# Reading a Binder Interface, Mutation by Mutation

The target is phosphoribosylglycinamide formyltransferase from Bacillales; the sequence shown may be only one of its domains. The binder is a 94-residue minibinder.

Target sequence: METERLITTDKGLRLLARIRTICMALPETEEKIDGFGHTSFRVQDKPYVMMGQTGDVANLHLKTDKETQSLLLAREDDAYRMTPYIGRHGWVTAVHADPDADAAVWYELTELITEAYLRTAPKRLRNSFLRS

Starting binder sequence: MSREIDEVLEEFRGLSVDNRAFLRYIERLLRRRGLRMVEASVTVYDSDDDDSYRVFRLRFNDGSLLKVYVVGDNIYVMFLSKTGPSFFSRSRSR

Structure prediction before any mutation:
Amino acid sequence: METERLITTDKGLRLLARIRTICMALPETEEKIDGFGHTSFRVQDKPYVMMGQTGDVANLHLKTDKETQSLLLAREDDAYRMTPYIGRHGWVTAVHADPDADAAVWYELTELITEAYLRTAPKRLRNSFLRS
Amino acid sequence: MSREIDEVLEEFRGLSVDNRAFLRYIERLLRRRGLRMVEASVTVYDSDDDDSYRVFRLRFNDGSLLKVYVVGDNIYVMFLSKTGPSFFSRSRSR
């Protein structure tokens, strides 16, 4: 992530806006920008989605568990790759993330973001979400 | 090696008839796509509470994964396909 910076391209900002809509619908999520310009969506100050820009490409990083990560990295369509530096903690980068991607892609990304939230949220929020 | 969904549903004690039917429906959809469940496991969290948190993982013969998150009779279901974009749905008790 050290080579990543603030998202500035039109396409990247549109991707960020869609991701923000998904994340901010999850209880007690906060958006923060760190000292390197990376955008993160956090619950109880723990990130579960991160975004940044490398060159002109906006990157979407999602926190998963090791089993889910292994499956996503083994996808036949190469839709995910190991996130640099933090990939050993279960993070993946969604290579196919595009603001104009079809509904099936956005359905999958929404599912993965929701799971990332459930894995990261404290017990009361996780249980409240599942009960709602 | 195939597993039977009803054997796995015994691990989902406390689920309503509607939620059991929903999980059977999902398994049937996957079976129509040629997928057979080969492994199932569960991790139990917060087991000293009335509404323990359980995560079930159903592995299929092609490596795809169905995850079921459970609190009481409330479930969140996610299917992770090996071959392309996945589908999922969420169900909860009435």
């Amino acid at each position: 992530m050290e080579t990543e910076r603030l998202i500035t391209t039109d396409k990247g900002l549109r991707l960020l806006a869609r991701i923000r809509t998904i994340c901010m619908a999850l209880p007690e999520t906060e958006e923060k920008i760190d000292g390197f310009g990376h955008t993160s969506f956090r619950v109880q100050d723990k990130p579960y989605v991160m975004m940044g820009q490398t060159g002109d490409v906006a990157n979407l990083h999602l926190k998963t568990d090791k089993e889910t990560q292994s499956l996503l990295l083994a996808r036949e369509d190469d839709a995910y790759r190991m996130t640099p530096y933090i990939g050993r903690h279960g993070w993946v980068t969604a290579v196919h993330a595009d603001p104009d991607a079809d509904a099936a892609v956005w359905y999958e990304l929404t599912e993965l973001i929701t799971e990332a939230y459930l894995r990261t949220a404290p017990k009361r929020l996780r249980n409240s979400f599942l009960r709602s | 090696m195939s597993r039977e969904i009803d054997e796995v549903l015994e691990e989902f004690r406390g689920l309503s008839v509607d939620n059991r039917a929903f999980l059977r429906y999902i398994e049937r959809l996957l079976r129509r796509r040629g997928l057979r469940m080969v492994e199932a496991s569960v991790t139990v969290y917060d087991s000293d509470d009335d509404d323990s948190y359980r995560v079930f993982r159903l592995r299929f013969n092609d490596g795809s994964l169905l995850k079921v998150y459970v609190v009481g009779d409330n479930i969140y279901v996610m299917f992770l396909s090996k071959t392309g974009p996945s589908f999922f749905s969420r169900s909860r008790s009435r």

Structures and outcomes alike are computed, not measured: each change in binding reflects how a structure prediction model rates that variant's interface. Whether any of these designs really binds is unknown.

## The site

The target offers a mostly helical surface with three kinds of ground. Acids (D65, E67, E108, E111, E115) line one part, bases (R119, K123, R126, R131) another, and greasy side chains (L71, L112, L118, L130) lie among them.

The starting binder answers each in kind. Its K67 forms salt bridges with target D65 and E115, while R57 and R59 pair with E67. Binder D46 and D51 pair with target R126 and R131. Binder V71, M78 and L80, on strands 3 and 4, supply greasy contacts. Each round below applies its mutations to the running best.

## Y53S + Y69W + T83S

What happens when Y53 on strand 2 becomes serine, Y69 on strand 3 becomes tryptophan, and T83 in a loop becomes serine?

Prediction: the modelled interaction gets stronger, and all three mutations carry forward. Y53 packs on target R126 and L130; S53 only grazes them. Y69 already hydrogen-bonds to E115 and packs on E115 and L130. W69 keeps all that and also reaches L118, R119 and R126. The larger aromatic surface probably helps, though the round cannot separate it from its partners.

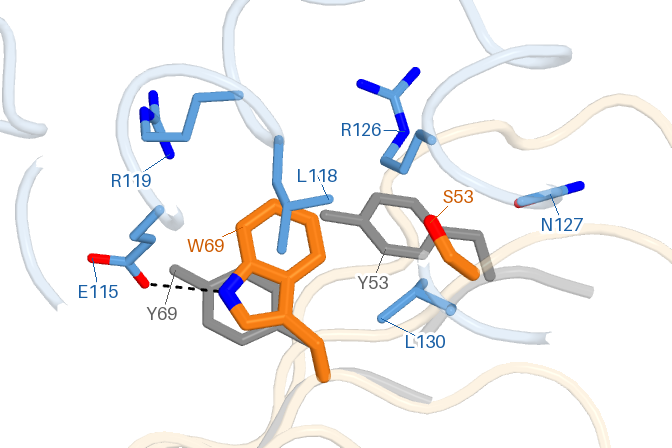
Close-up of Y69W and Y53S with target E115, L118, R119, R126, N127 and L130; the old side chains are gray, the new ones orange and the target's residues blue. These views use one predicted model apiece and draw its polar contacts as dashes; the text follows the consensus of the predictions, so the two can differ.

## S81T + K82F + R92L

Three loop positions change: S81 to threonine, K82 to phenylalanine, R92 to leucine. Does more grease at the edge pay off?

Prediction: no, the modelled interface deteriorates, and the running best stands. F82 gains packing on target L71 and A74 and keeps the backbone-to-backbone hydrogen bond with E76. T81 touches L71 and R75 as lightly as serine did, and L92 loses a faint contact with F129. These contacts don't explain the drop.

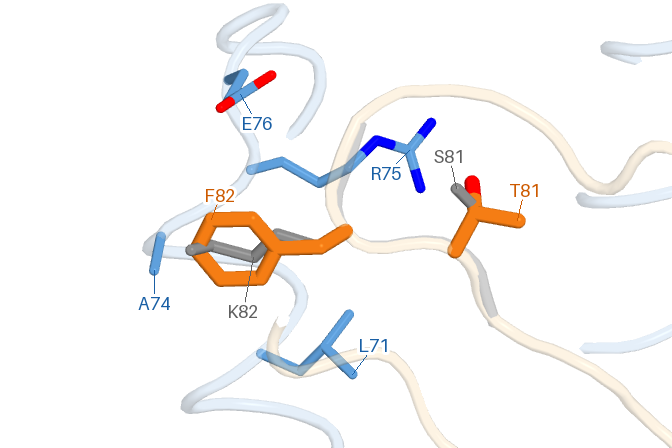
Close-up of K82F and S81T with target L71, A74, R75 and E76.

## D51M + K67E + V71A

What if loop residue D51 becomes methionine, while on strand 3 K67 becomes glutamate and V71 becomes alanine?

Prediction: the modelled interaction gets much weaker, and none of the three is kept. The model finds no placement it trusts, so new contacts cannot be read. In the running best, K67 bridges target D65 and E115, D51 pairs with R131, and V71 packs on L130 and R131. A likely contributor is K67E, which would set a negative charge among acids.

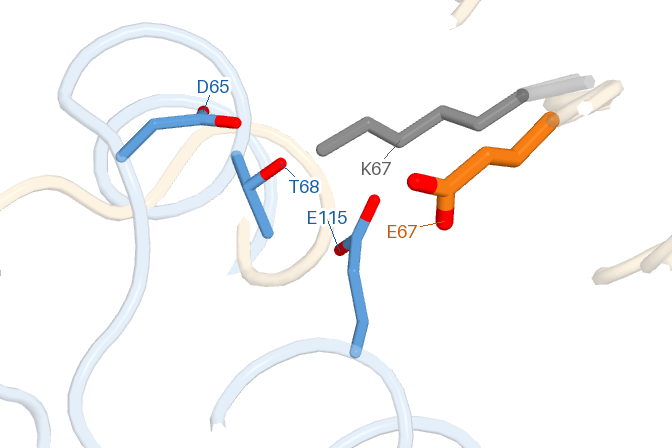
Close-up of K67E, the variant laid onto the earlier design's pose, with target D65, T68 and E115.

## Y45E + G84K + S91N

Y45 on strand 1 becomes glutamate; in the loops, G84 becomes lysine and S91 asparagine. How does the interface respond?

Prediction: it deteriorates in the model, so the running best is unchanged. Y45 packs on target R126, whereas E45 only brushes R119 and R126. K84 stays loosely near R75 and D77, and N91 loses faint contacts with Y107 and E111. An acid near two arginines sounds favorable on charge alone, so the contacts leave the cause open.

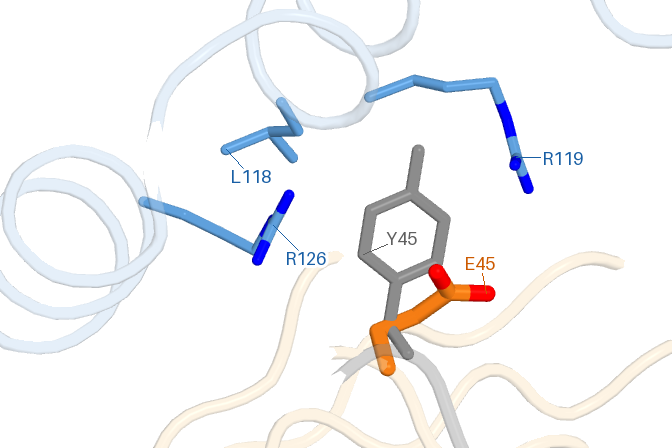
Close-up of Y45E with target L118, R119 and R126.

## D46W + W69F + K82Q

Can loop residue D46 become tryptophan, strand 3 residue W69 phenylalanine, and loop residue K82 glutamine?

Prediction: the modelled interface deteriorates badly, and the trio is dropped. Again no trustworthy placement emerges. What is at stake is clear from the running best: D46 packs on target K123 and pairs with R126, while W69 hydrogen-bonds to E115 and packs broadly. Tryptophan has no negative charge to offer R126, and phenylalanine's side chain cannot hydrogen-bond to E115; either loss may contribute.

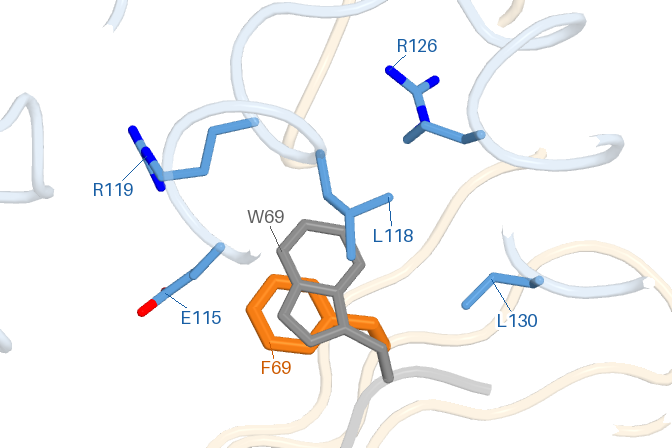
Close-up of W69F with target E115, L118, R119, R126 and L130.

## S52K + S53T + L65V

What do S52K in a loop, S53T on strand 2 and L65V on strand 3 do together?

Prediction: the modelled interaction holds about level, and the running best stays. T53 gains a hydrogen bond to target R126 and packs on it. V65 trades packing on E67 for packing on L71, and K52 touches nothing steadily. Elsewhere, Y45 loses its packing on R126 and W69 its packing on L130. Gains and losses seem to offset each other.

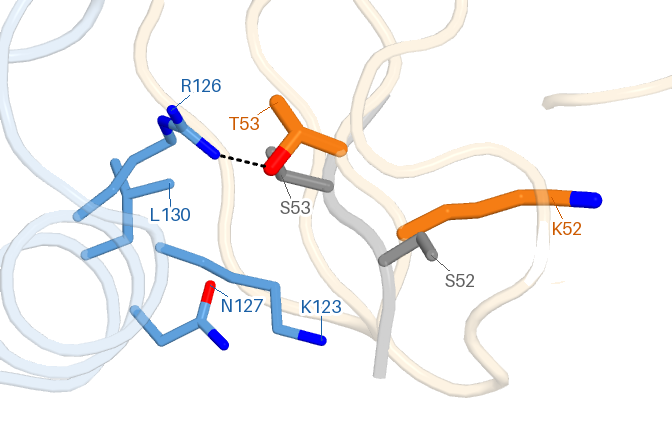
Close-up of S53T and S52K with target K123, R126, N127 and L130.

## D46V + S83A + G84F

Three loop residues change: D46 to valine, S83 to alanine, G84 to phenylalanine. Does the interface tolerate it?

Prediction: the modelled interaction gets far weaker, and nothing carries over. The binder shifts on the target. V46 retains only a light touch on K123, and the salt bridge with R126 is gone, as expected when an acid becomes an uncharged side chain. A83 and F84 make no steady contact. Binder D49 also loses its salt bridge with K123. Charge loss is a plausible cause, but not an isolated one.

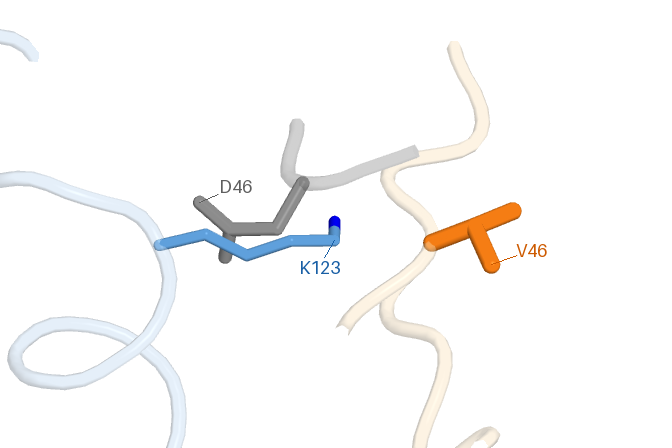
Close-up of D46V, the old binder laid onto the new pose, with target K123.

## S52T + V71I + R92K

How do three conservative swaps fare: S52T and R92K in loops, V71I on strand 3?

Prediction: the modelled interface deteriorates, leaving the running best in place. I71 still packs on target N127 and L130, gains R126 and loses R131. Binder R90 gains a salt bridge with E111, but D49 loses its own with K123. T52 and K92 make no steady contact. The loss at D49 may matter, though the mixed contacts settle little.

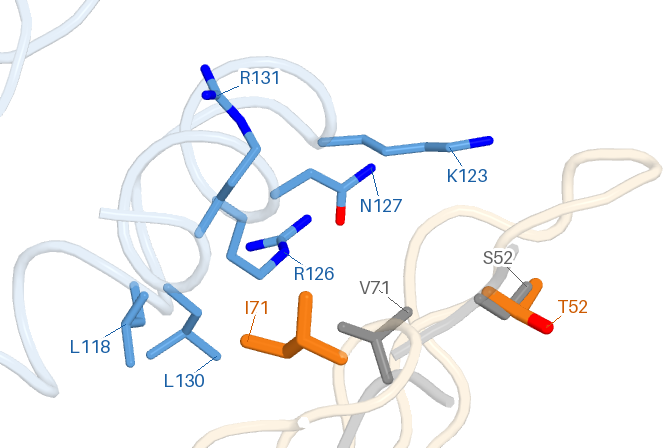
Close-up of V71I and S52T with target L118, K123, R126, N127, L130 and R131.

## D46Q + V71W + L80D

Loop residue D46 becomes glutamine, V71 on strand 3 tryptophan, and L80 on strand 4 aspartate. What follows?

Prediction: a steep drop in the modelled interaction, with no mutation retained and no confident placement. L80 normally packs on target L71 and L112, where a charged aspartate is probably a poor match. Glutamine also lacks the charge that D46 offers R126. The round cannot rank these changes.

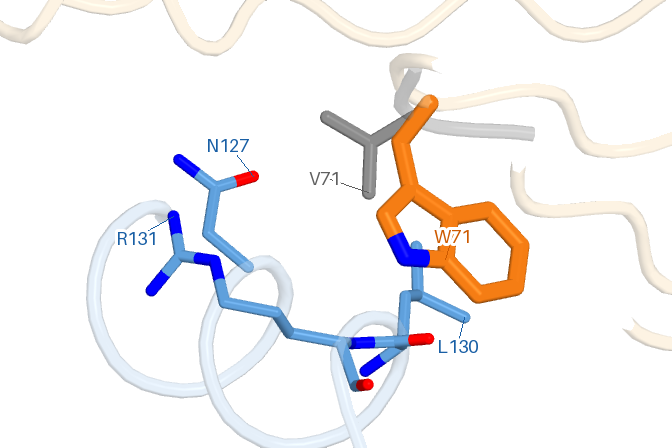
Close-up of V71W with target N127, L130 and R131.

## Y45W + M78E + R92F

What happens with Y45W on strand 1, M78E on strand 4 and R92F in a loop?

Prediction: the modelled interface deteriorates sharply, and the running best survives. W45 keeps its packing on target R126 and adds R119. M78 packs on E111, L112 and E115; E78 still packs on the two glutamates, now with like charge close by. That repulsion is a likely contributor. F92 makes no steady contact.

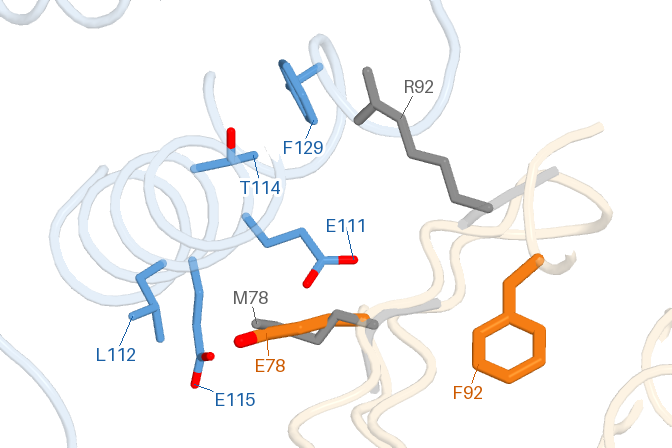
Close-up of M78E and R92F with target E111, L112, T114, E115 and F129.

## Y45I + K82A + R94D

Y45 on strand 1 becomes isoleucine, K82 in a loop alanine, and R94 near the chain end aspartate. Is anything lost?

Prediction: little overall; the modelled interaction stays about the same, and the mutations are not kept. I45 barely meets target R126, and D94 gives up hydrogen bonds to the backbone of R131 and S132. A82 retains the hydrogen bond with E76, which is unsurprising because it runs backbone to backbone. New F87 packing on A103 and A104 may offset some losses.

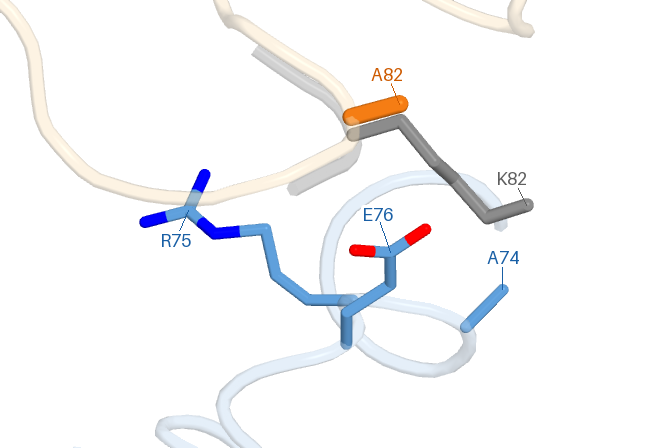
Close-up of K82A with target A74, R75 and E76.

## N74A + Y76F + S86V

On strand 4, N74 becomes alanine and Y76 phenylalanine; in a loop, S86 becomes valine. What changes?

Prediction: the modelled interface improves, and all three join the running best. A74 still packs on target L130 and R131. F76 loses the hydrogen bond to E111 but packs on E111, T114, E115 and L118. V86 makes only light contact with Y107. Trading polar groups for greasier ones may suit this patch, but credit stays shared.

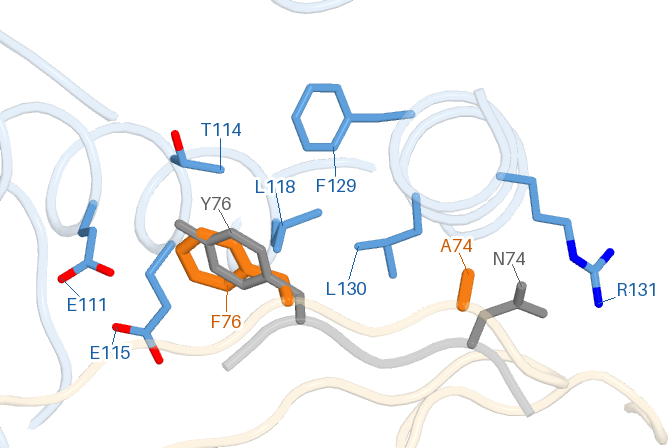
Close-up of Y76F and N74A with target E111, T114, E115, L118, F129, L130 and R131.

## W69R + V71Q + S83N

On strand 3, W69 becomes arginine and V71 glutamine; in a loop, S83 becomes asparagine. Can charge replace the aromatic ring?

Prediction: not here; the modelled interaction gets much weaker, and the running best remains. R69 gains a salt bridge with target E115 but sits near R126, a like charge, and loses packing on L118 and R119. Q71 keeps V71's packing on N127 and L130. Binder D46 loses its contacts with K123 and R126. Repulsion near R126 may contribute.

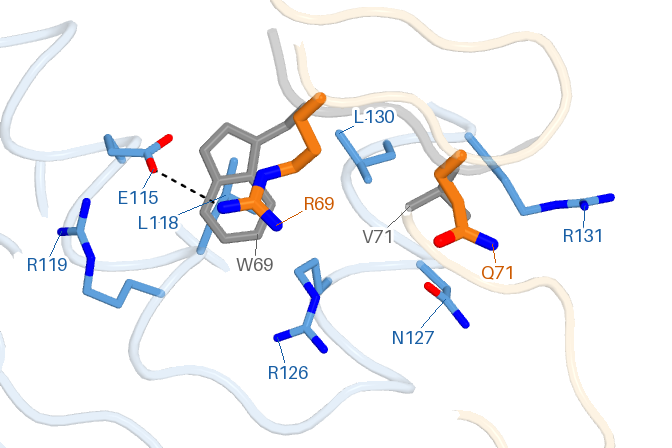
Close-up of W69R and V71Q with target E115, L118, R119, R126, N127, L130 and R131.

## G84K + S89R + S91N

What do three polar loop mutations do: G84K, S89R and S91N?

Prediction: the modelled interface is essentially unchanged, so the running best stays. K84 remains loosely near target R75 and D77, while R89 and N91 make no steady contact. G84K and S91N also appear in the weaker round with Y45E. That comparison hints at Y45E as the trouble there, though the surrounding design differs.

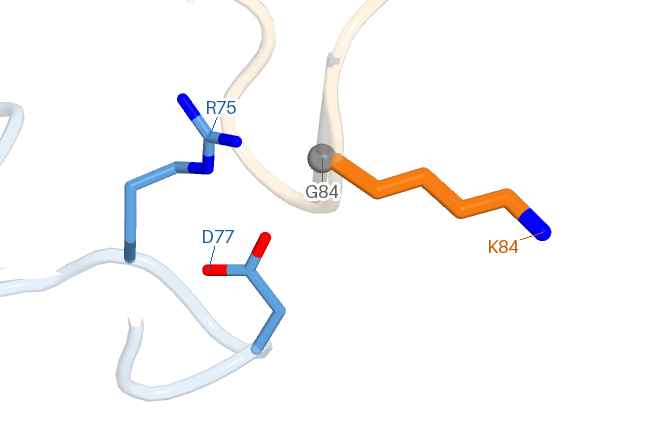
Close-up of G84K with target R75 and D77.

## S81A + F87V + F88L

Three more loop residues shrink: S81 to alanine, F87 to valine, F88 to leucine. Does the loop still hold?

Prediction: yes, at about the same modelled strength, with no replacement of the running best. V87 still packs on target A104 and Y107. L88 keeps its backbone hydrogen bond to Y107, while A81 loses one to R75. The smaller greasy side chains appear sufficient.

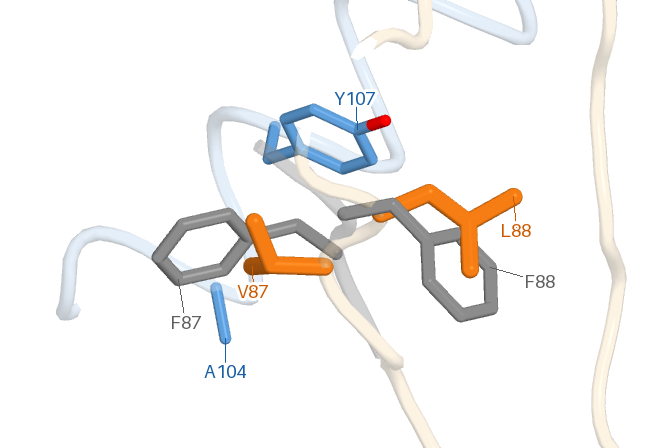
Close-up of F87V and F88L with target A104 and Y107.

## D50S + K67R + F87Y

Loop residue D50 becomes serine, K67 on strand 3 arginine, and F87 in a loop tyrosine. Is keeping the charge at 67 enough?

Prediction: not in this combination; the modelled interaction weakens greatly, and the running best holds. R67 keeps the salt bridges with target D65 and E115 and the hydrogen bond to T68, but loses packing on E115. Y87 loses its packing on A104 and Y107. S50, like D50, has no steady contact. Arginine's larger size may fit less well.

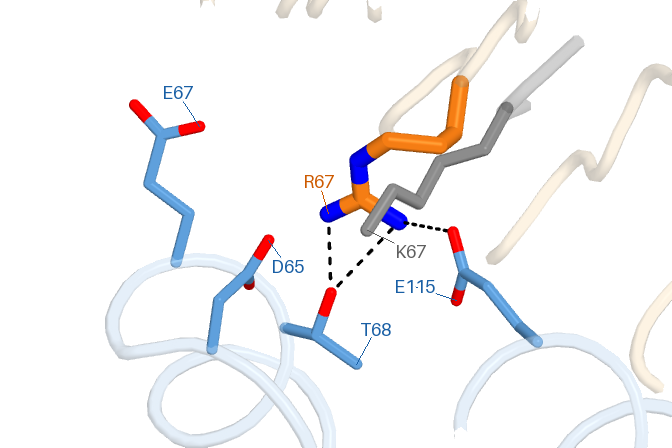
Close-up of K67R with target D65, E67, T68 and E115.

## K67E + L80Y + F88I

What if K67 on strand 3 becomes glutamate, L80 on strand 4 tyrosine, and loop residue F88 isoleucine?

Prediction: the modelled interface deteriorates severely, and the running best is kept. No confident placement appears. K67E would reverse the charge facing target D65 and E115, a likely problem. Tyrosine would also put a bulkier, more polar side chain where L80 packs on L71, E108 and L112.

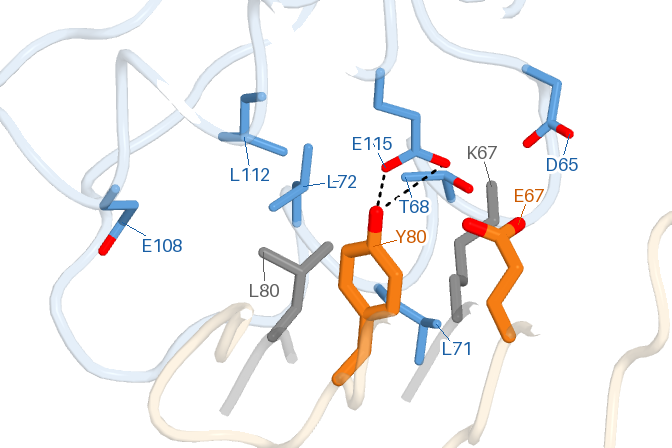
Close-up of L80Y and K67E with target D65, T68, L71, L72, E108, L112 and E115.

## The overall best

The best design carries Y53S, Y69W, T83S, N74A, Y76F and S86V, and its modelled interface is stronger than the start's.

Final binder sequence: MSREIDEVLEEFRGLSVDNRAFLRYIERLLRRRGLRMVEASVTVYDSDDDDSSRVFRLRFNDGSLLKVWVVGDAIFVMFLSKSGPVFFSRSRSR

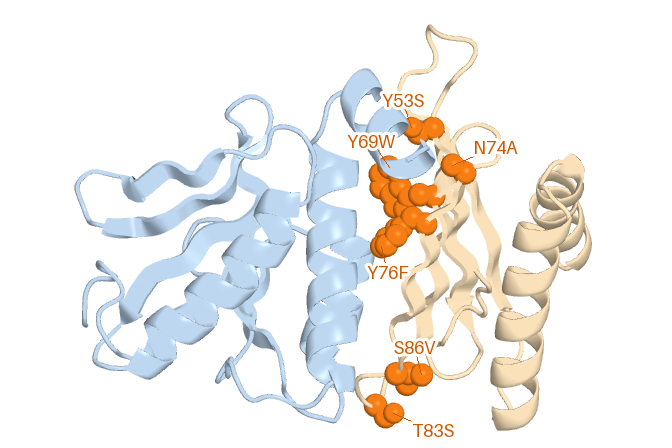
The whole final complex, with the target pale blue, the binder pale orange, and the side chains that differ from the start as orange spheres.

## What this target wants from a binder

The predictions favor matching charge to charge. Keep lysine at 67, facing target D65 and E115: glutamate appears in two steep losses and arginine in another. Keep aspartate at 46, near K123 and R126, since tryptophan, valine and glutamine all appear in steep losses. Every one of those rounds includes other mutations, so the case is strong but indirect.

Between the charges, the predictions favor greasy or aromatic side chains. Tryptophan at 69 arrives with a gain, while phenylalanine and arginine there accompany large losses. Phenylalanine at 76 and alanine at 74 arrive together in a gain. Valine at 71, methionine at 78 and leucine at 80 are best left alone; avoid an acid at 78 or 80 especially.

The edges look more forgiving. Alanine at 82, valine at 87 and leucine at 88 sit in rounds that hold level, but tyrosine at 87 and isoleucine at 88 appear in steep losses. Added contact is no guarantee either: phenylalanine at 82 packs more, yet its round is predicted weaker.